A binder for the DUF4913 domain-containing protein of Clavibacter faced a mixed chemical problem. The largely helical site placed hydrophobic side chains beside acidic and uncharged polar ones, so a partner had to cover the former without stranding the latter away from water or hydrogen bonds.

The target sequence was: MDDLFVEWVVEHCASVEYVWTEKRPSWCPEWWKHPEAVERLFALWTARTQAYANDEDLAAASSWWVYHWDHHAPILFDSRTGPFRNCNKEARAPVRGRGRAHPLIDATRPPAGWARSAPSQ

The starting design, a helical minibinder of 94 residues, was: DLENLSLTTLRALVAAVLAYVARVQRRLRRRRHHHHHHHGHSSDRRAKAIIRSLIAELEQLRRVYADDPRKFRLIDKAIRALRRVLREVEEAAQ

The predicted pose of the binder on its target:
Amino acid sequence: MDDLFVEWVVEHCASVEYVWTEKRPSWCPEWWKHPEAVERLFALWTARTQAYANDEDLAAASSWWVYHWDHHAPILFDSRTGPFRNCNKEARAPVRGRGRAHPLIDATRPPAGWARSAPSQ
Amino acid sequence: DLENLSLTTLRALVAAVLAYVARVQRRLRRRRHHHHHHHGHSSDRRAKAIIRSLIAELEQLRRVYADDPRKFRLIDKAIRALRRVLREVEEAAQ
Repeated sequence: MDDLFVEWVVEHCASVEYVWTEKRPSWCPEWWKHPEAVERLFALWTARTQAYANDEDLAAASSWWVYHWDHHAPILFDSRTGPFRNCNKEARAPVRGRGRAHPLIDATRPPAGWARSAPSQ
Repeated sequence: DLENLSLTTLRALVAAVLAYVARVQRRLRRRRHHHHHHHGHSSDRRAKAIIRSLIAELEQLRRVYADDPRKFRLIDKAIRALRRVLREVEEAAQ
């Protein structure tokens, strides 16, 4: 299960084209080090899996984007208040040259043996 | 708790597997249009490892529900999809 979740995060993040603000989104390639981000992405993944498998509600996939992704993404990417706000600035440096560029949401894979933790203590 | 998964939970699990299969298949199609390079080997090895692990887990799960036809058929559908995409990944490595 965690392997499927990780592969979804990597591929979903690579497919993101939309920019919530004209500021650069706050993101950390090592997203798996950030507990709030992990739990929000996991909730998004499980909700997406259910929505796209729902034969009884053909609008469920659209509802996932509108009610789940569009509400989590602005929080995740918010450089002032989001879970990545204090990440290493070098990891967030622009991938492209000097001009304005669309943000790159580069999600790396956690090391072998990583698991989405049960809550500590 | 593998022994007490609801039909709803199993549907979600199978949907996650089928969604992963679809993503692997899309990656293979894109690679055919852009001429394959060495970078595909690492991705192929990872995909094969994940697919084989999922098949093993699902075969064990299918045995748990041998007496529940609806759950058995759902798990079997996921296994068949995984076996098909495993062949596709292996063939693409040729």

Every structure and binding outcome described here was computed rather than measured. Each trial altered the current lead, initially the starting design.

Trial 1 changed tyrosine 20 to methionine in the binder's first helix, where the ring had rested against target Leu4 and Glu7. Following this substitution, the binder was predicted to bind far less tightly, and the change was dropped. No reliable pose emerged. Possibly a narrow, flexible chain could not replace the broad face of tyrosine.

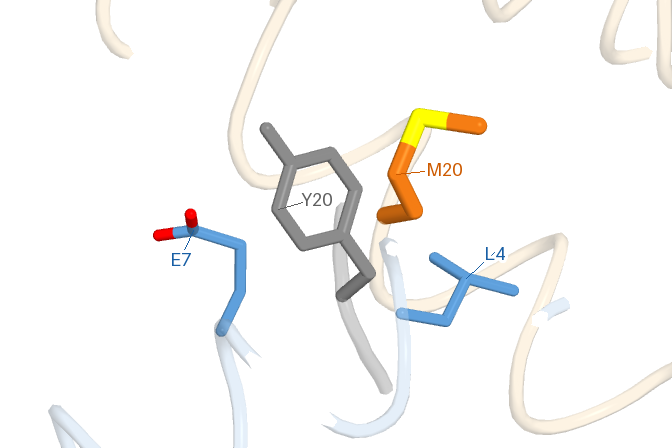
Tyrosine 20 to methionine, with the old side chain in gray, the new one in orange, and target Leu4 and Glu7 in blue. Each close-up shows one of several predicted models, with close polar atoms joined by dashes; the text follows the consensus of the predictions, so the two can differ.

Trial 2 changed leucine 54 to phenylalanine in the second helix, where leucine had touched target Leu4. The substitution sharply reduced predicted affinity and was discarded. The variant could not be placed with confidence, so a poor fit of the rigid ring remained conjecture.

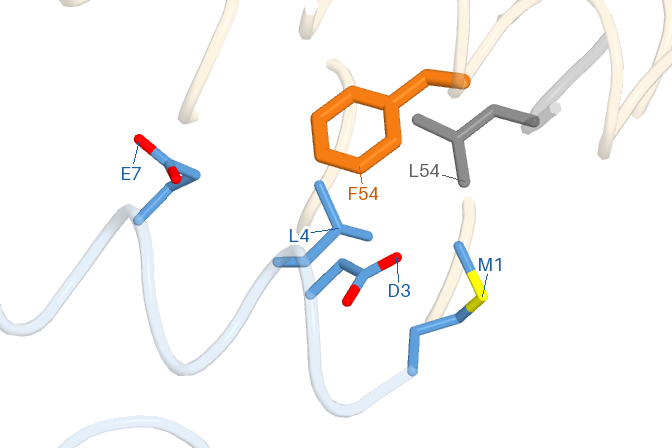
Leucine 54 to phenylalanine, with target Met1, Asp3, Leu4 and Glu7.

Trial 3 changed alanine 12 to threonine and leucine 54 to tyrosine. The alanine, in the first helix, had grazed target Thr49, while the leucine lay against target Leu4. Modelled binding moved steeply upward, and the variant became the current lead. Binder Tyr54 packed against target Asp3 and Leu4 and hydrogen-bonded to Asp3. Binder Thr12 only brushed target Met1, and binder Arg27 lost its salt bridge to target Glu11. The contrast with phenylalanine suggested that a hydroxyl suited this acidic edge, although the effects of the two substitutions could not be separated.

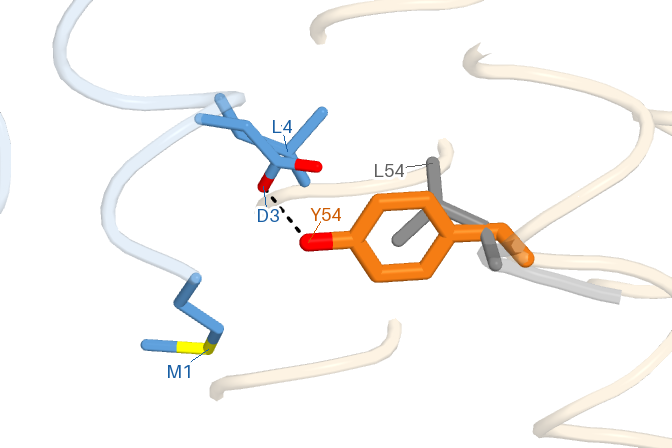
Leucine 54 to tyrosine, with target Met1, Asp3 and Leu4.

Trial 4 changed alanine 19 to glutamine at a first-helix position that had made no lasting contact. The new sequence bound more tightly in the model and became the current lead. Glutamine lay against target Thr49 and hydrogen-bonded to its backbone, probably because its amide could reach across a gap that alanine left open. Binder Arg27 also regained its salt bridge, while binder Arg23 came near the similarly charged target Arg48.

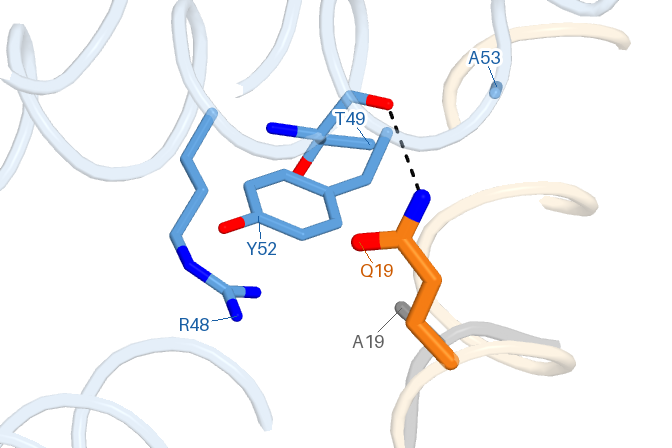
Alanine 19 to glutamine, with target Arg48, Thr49, Tyr52 and Ala53.

Trial 5 changed leucine 13 to methionine, alanine 16 to methionine, serine 43 to glutamate and tyrosine 54 to threonine. In the binder's first helix, Leu13 had touched target Met1, and Ala16 target Trp45. In its second, Ser43 had no partner, while Tyr54 covered target Asp3 and Leu4 and by now hydrogen-bonded to the Met1 backbone. The variant was expected to bind more strongly, and all four substitutions were carried forward.

Binder Met16 spread across target Met1, Trp45, Thr46 and Thr49. Of the other new residues, Met13 still met target Met1, Thr54 retained only target Leu4, and Glu43 stayed free. Binder Val17 gained contact with target Met1 and Leu4, and binder Ile50 with target Asp3. Binder Arg23 lost its packing against target Glu11 and its proximity to target Arg48. Filling space with the pliable, nonpolar Met16 was a plausible source of the gain, but no variant tested it alone.

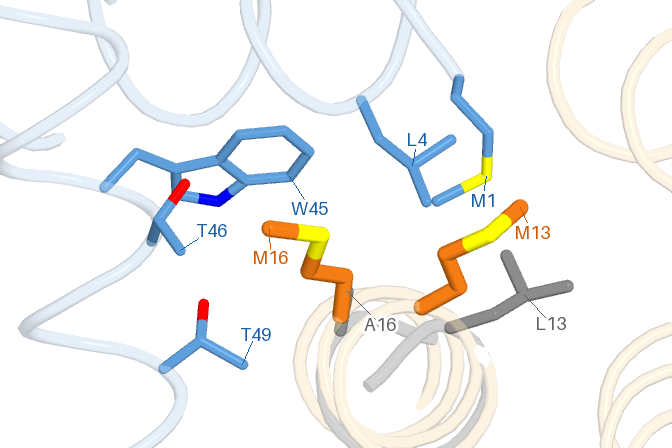
Alanine 16 to methionine and leucine 13 to methionine, with target Met1, Leu4, Trp45, Thr46 and Thr49.

Trial 6 changed threonine 12 to serine and glutamine 19 to serine. In the current lead, the threonine hydrogen-bonded to target Gln50 and the glutamine to the backbone of target Thr49. Following these substitutions, predicted binding was less tight, and neither was kept. Binder Ser12 merely skimmed target Gln50, binder Ser19 made no stable contact, and binder Thr54 parted from target Leu4. Serine was polar but probably too short at position 19, and the bond lost at position 12 may also have mattered.

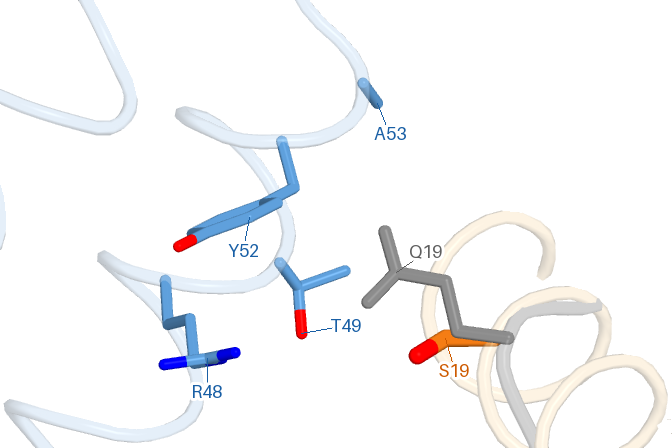
Glutamine 19 to serine, with target Arg48, Thr49, Tyr52 and Ala53.

Trial 7 changed alanine 15 to arginine, tyrosine 20 to serine and arginine 23 to aspartate in the first helix, and arginine 46 to lysine in the second. On the binder, Ala15 had grazed target Thr49 and Ala53, Tyr20 had covered target Leu4 and Glu7, Arg23 had formed a salt bridge with target Glu11, and Arg46 had leaned on target Arg109. Together the substitutions greatly reduced computed affinity and were rejected. With no dependable pose, the cause was uncertain, though losing the ring and placing an acid near target Glu11 were both reasonable suspects.

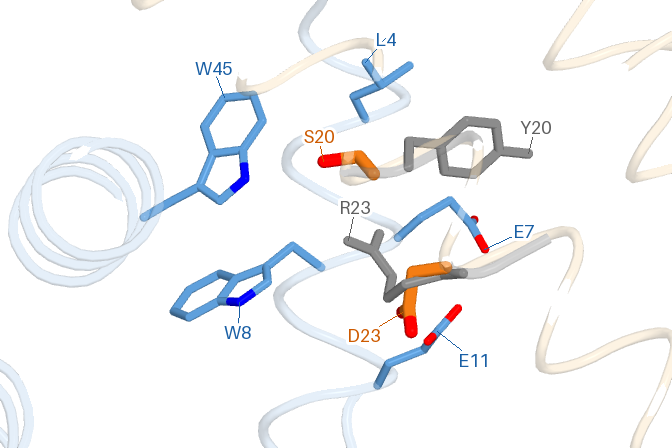
Arginine 23 to aspartate and tyrosine 20 to serine, laid onto the earlier design's pose, with target Leu4, Glu7, Trp8, Glu11 and Trp45.

Trial 8 changed valine 17 to glutamine and glutamine 19 to serine, both in the first helix. The valine had nestled against target Met1 and Leu4, and the original glutamine against target Thr49. Modelled binding moved far downward, so the current lead stood. Binder Gln17 touched only target Leu4, and binder Ser19 again found no partner. The binder's second helix also lost contacts with target Met1, Asp3 and Leu4. An amide may have disrupted the hydrophobic cluster, compounding the loss at position 19.

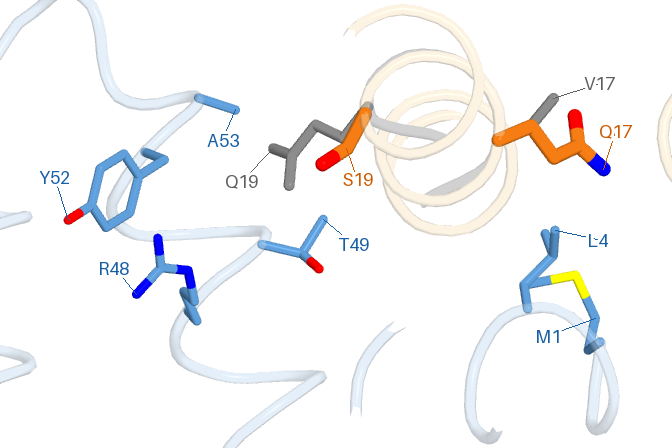
Valine 17 to glutamine and glutamine 19 to serine, with target residues including Met1, Leu4 and Thr49.

Trial 9 changed methionine 13 to tryptophan, where the binder touched target Met1. The resulting sequence bound about as tightly in the model and was not adopted. Tryptophan met the same residue, as leucine had earlier, suggesting that nonpolar side chains of quite different sizes could serve here.

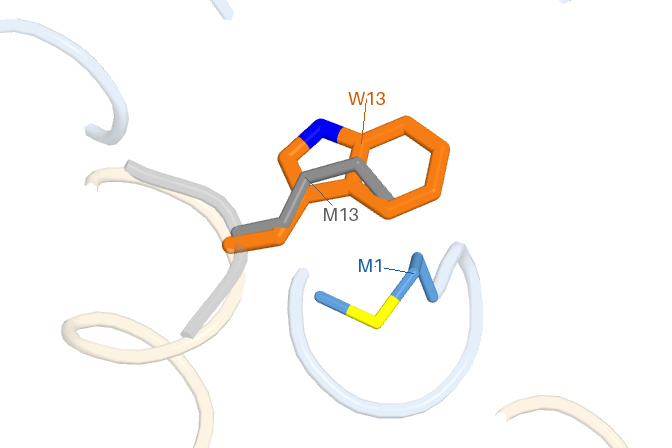
Methionine 13 to tryptophan, with target Met1.

Trial 10 changed arginine 11 to lysine, lysine 48 to arginine, glutamate 59 to glutamine and aspartate 76 to glutamate. These positions, scattered over the binder's three helices, had no persistent contact with the target. The variant was expected to bind on par with the current lead, which was retained. The new side chains also stayed off the interface, which probably explained the result.

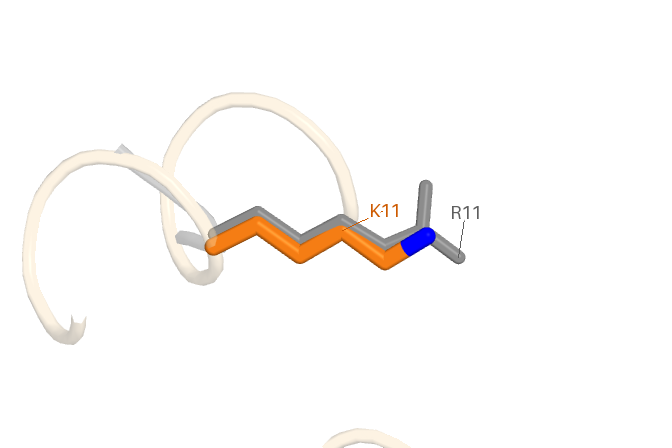
Arginine 11 to lysine, with no target residue close enough to be drawn.

Trial 11 changed serine 42 to glutamate at a second-helix position that had not engaged the target. Following the substitution, the binder was predicted to hold about as tightly, and serine was kept. The glutamate found no partner, so its charge presumably faced solvent.

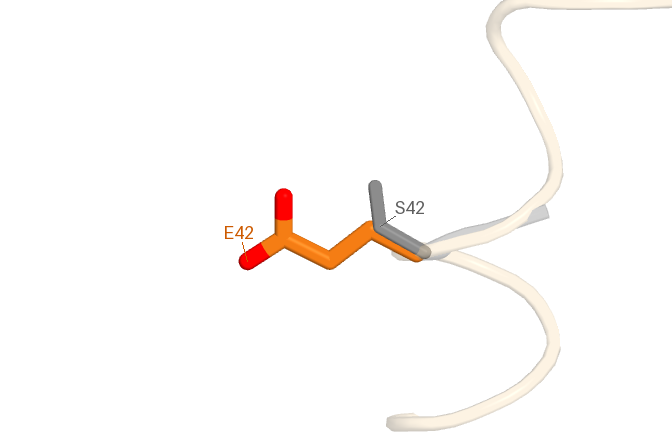
Serine 42 to glutamate, with no target residue near enough to show.

Trial 12 changed arginine 45 to glutamate and tyrosine 65 to histidine, both in the binder's second helix and neither in sustained contact with the target. The pair was essentially neutral for predicted affinity and was set aside. Neither replacement reached the target, and even a charge reversal seemed tolerable outside the interface.

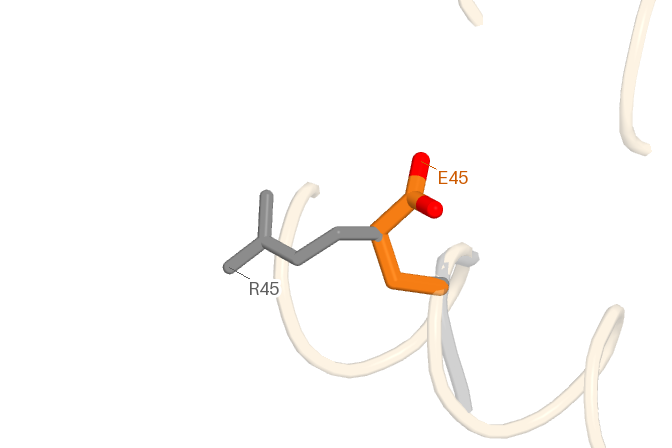
Arginine 45 to glutamate, with no target residue within drawing range.

Trial 13 changed arginine 23 to glutamate and arginine 46 to lysine. The former had paired with target Glu11, while the latter lay against target Arg109 despite their shared charge. Computed binding moved downward, and both arginines were retained. Binder Lys46 reproduced the old contact, whereas binder Glu23 set one carboxylate near another at target Glu11. That repulsion was the likelier cause, though it was not isolated.

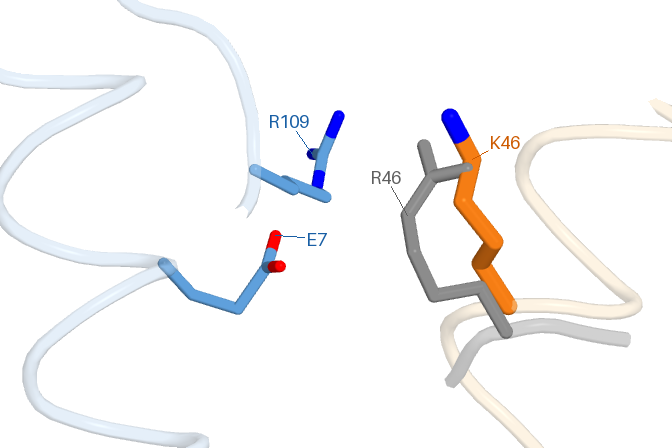
Arginine 46 to lysine, with target Glu7 and Arg109.

Trial 14 changed arginine 23 to lysine, again at the salt bridge with target Glu11. In the model this sequence bound with much the same tightness, leaving the current lead in place. Lysine preserved the bridge and packed against that glutamate, so either positive group appeared adequate.

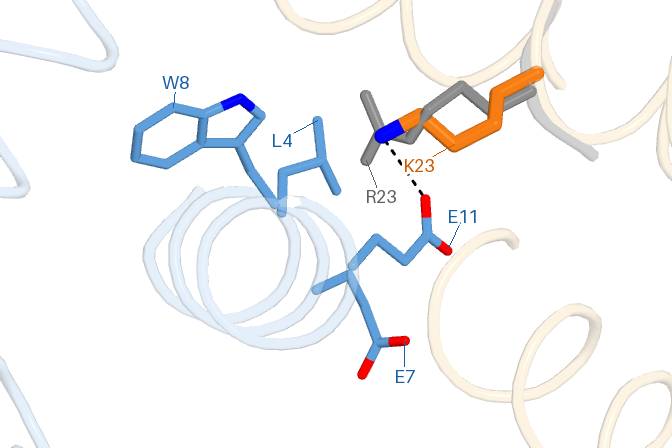
Arginine 23 to lysine, with target Leu4, Glu7, Trp8 and Glu11.

Trial 15 changed alanine 15 to serine, where the binder lightly touched target Thr49 and Ala53. The variant was expected to match the current lead and was not carried forward. Serine made the same glancing contacts, its hydroxyl apparently neither helping nor hindering.

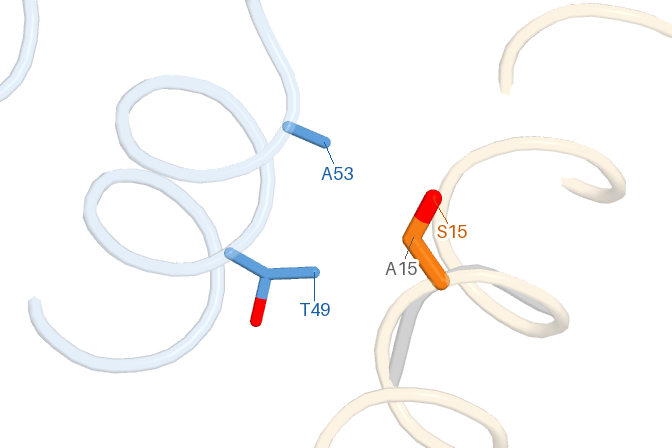
Alanine 15 to serine, with target Thr49 and Ala53.

Trial 16 changed glutamate 57 to phenylalanine in the second helix, where the carboxylate had accepted a hydrogen bond from the backbone of target Met1. Following this substitution, predicted binding stayed about level, and glutamate was kept. The ring scarcely reached target Met1, and binder Val17 and Thr54 lost touch with target Leu4. The contacts did not explain why these losses cost so little.

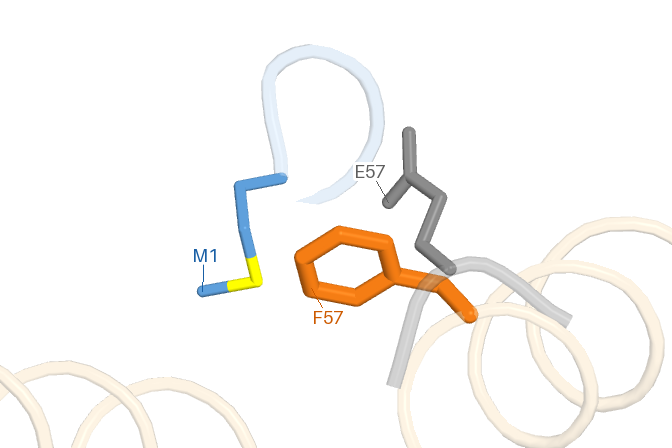
Glutamate 57 to phenylalanine, with target Met1.

Trial 17 changed arginine 23 to tryptophan, replacing a salt-bridge partner of target Glu11. The substitution was roughly neutral for modelled affinity and was not adopted. Tryptophan lay against that glutamate without an ion pair. Either packing made up for the bridge, or the bridge had contributed little.

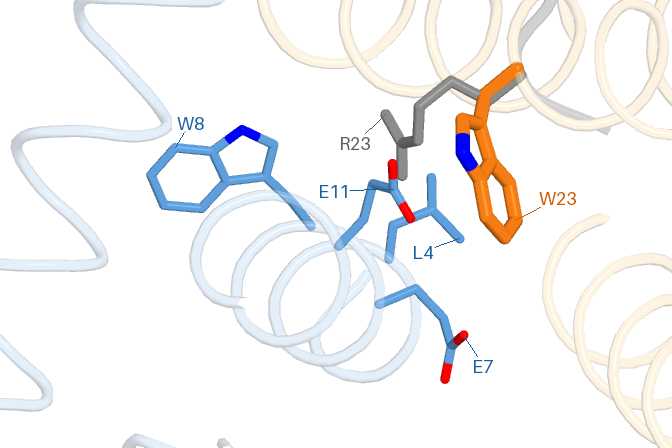
Arginine 23 to tryptophan, with target Leu4, Glu7, Trp8 and Glu11.

The best design overall was the one from trial 5, which differed from the start in carrying Thr12, Met13, Met16, Gln19, Glu43 and Thr54. Its interface was modelled with confidence, and its predicted binding was far stronger than that of the starting design.

Its sequence was: DLENLSLTTLRTMVAMVLQYVARVQRRLRRRRHHHHHHHGHSEDRRAKAIIRSTIAELEQLRRVYADDPRKFRLIDKAIRALRRVLREVEEAAQ

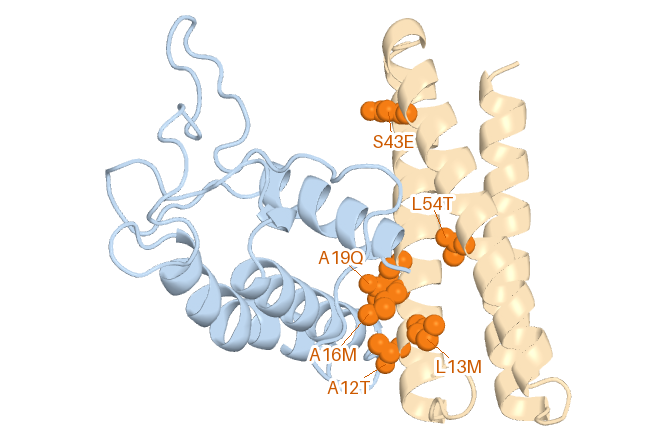
The whole final complex, with the target in pale blue, the binder in pale orange and the side chains that differ from the start as orange spheres.

Taken together, the predictions favored a first helix that covered target Met1, Leu4 and Trp45 with hydrophobic side chains: a sizeable one at binder position 13, methionine at 16, valine at 17 and tyrosine at 20. Beside these, they favored polar groups able to reach a partner, with binder Gln19 bonding to the backbone of target Thr49 and, less certainly, binder Thr12 to target Gln50. On the binder's second helix, Ile50 covered target Asp3 and Glu7, and position 54 carried tyrosine or threonine in the improved designs. Opposite target Glu11, binder Arg27 supplied a salt bridge, while position 23 accepted arginine, lysine or tryptophan.

The predictions disfavored methionine at binder position 20 and phenylalanine at 54. On the weaker evidence of combined substitutions, they also argued against glutamine at 17, serine at 19 or 20, and an acid at 23. Substitutions confined to positions outside the interface left predicted binding about where it was.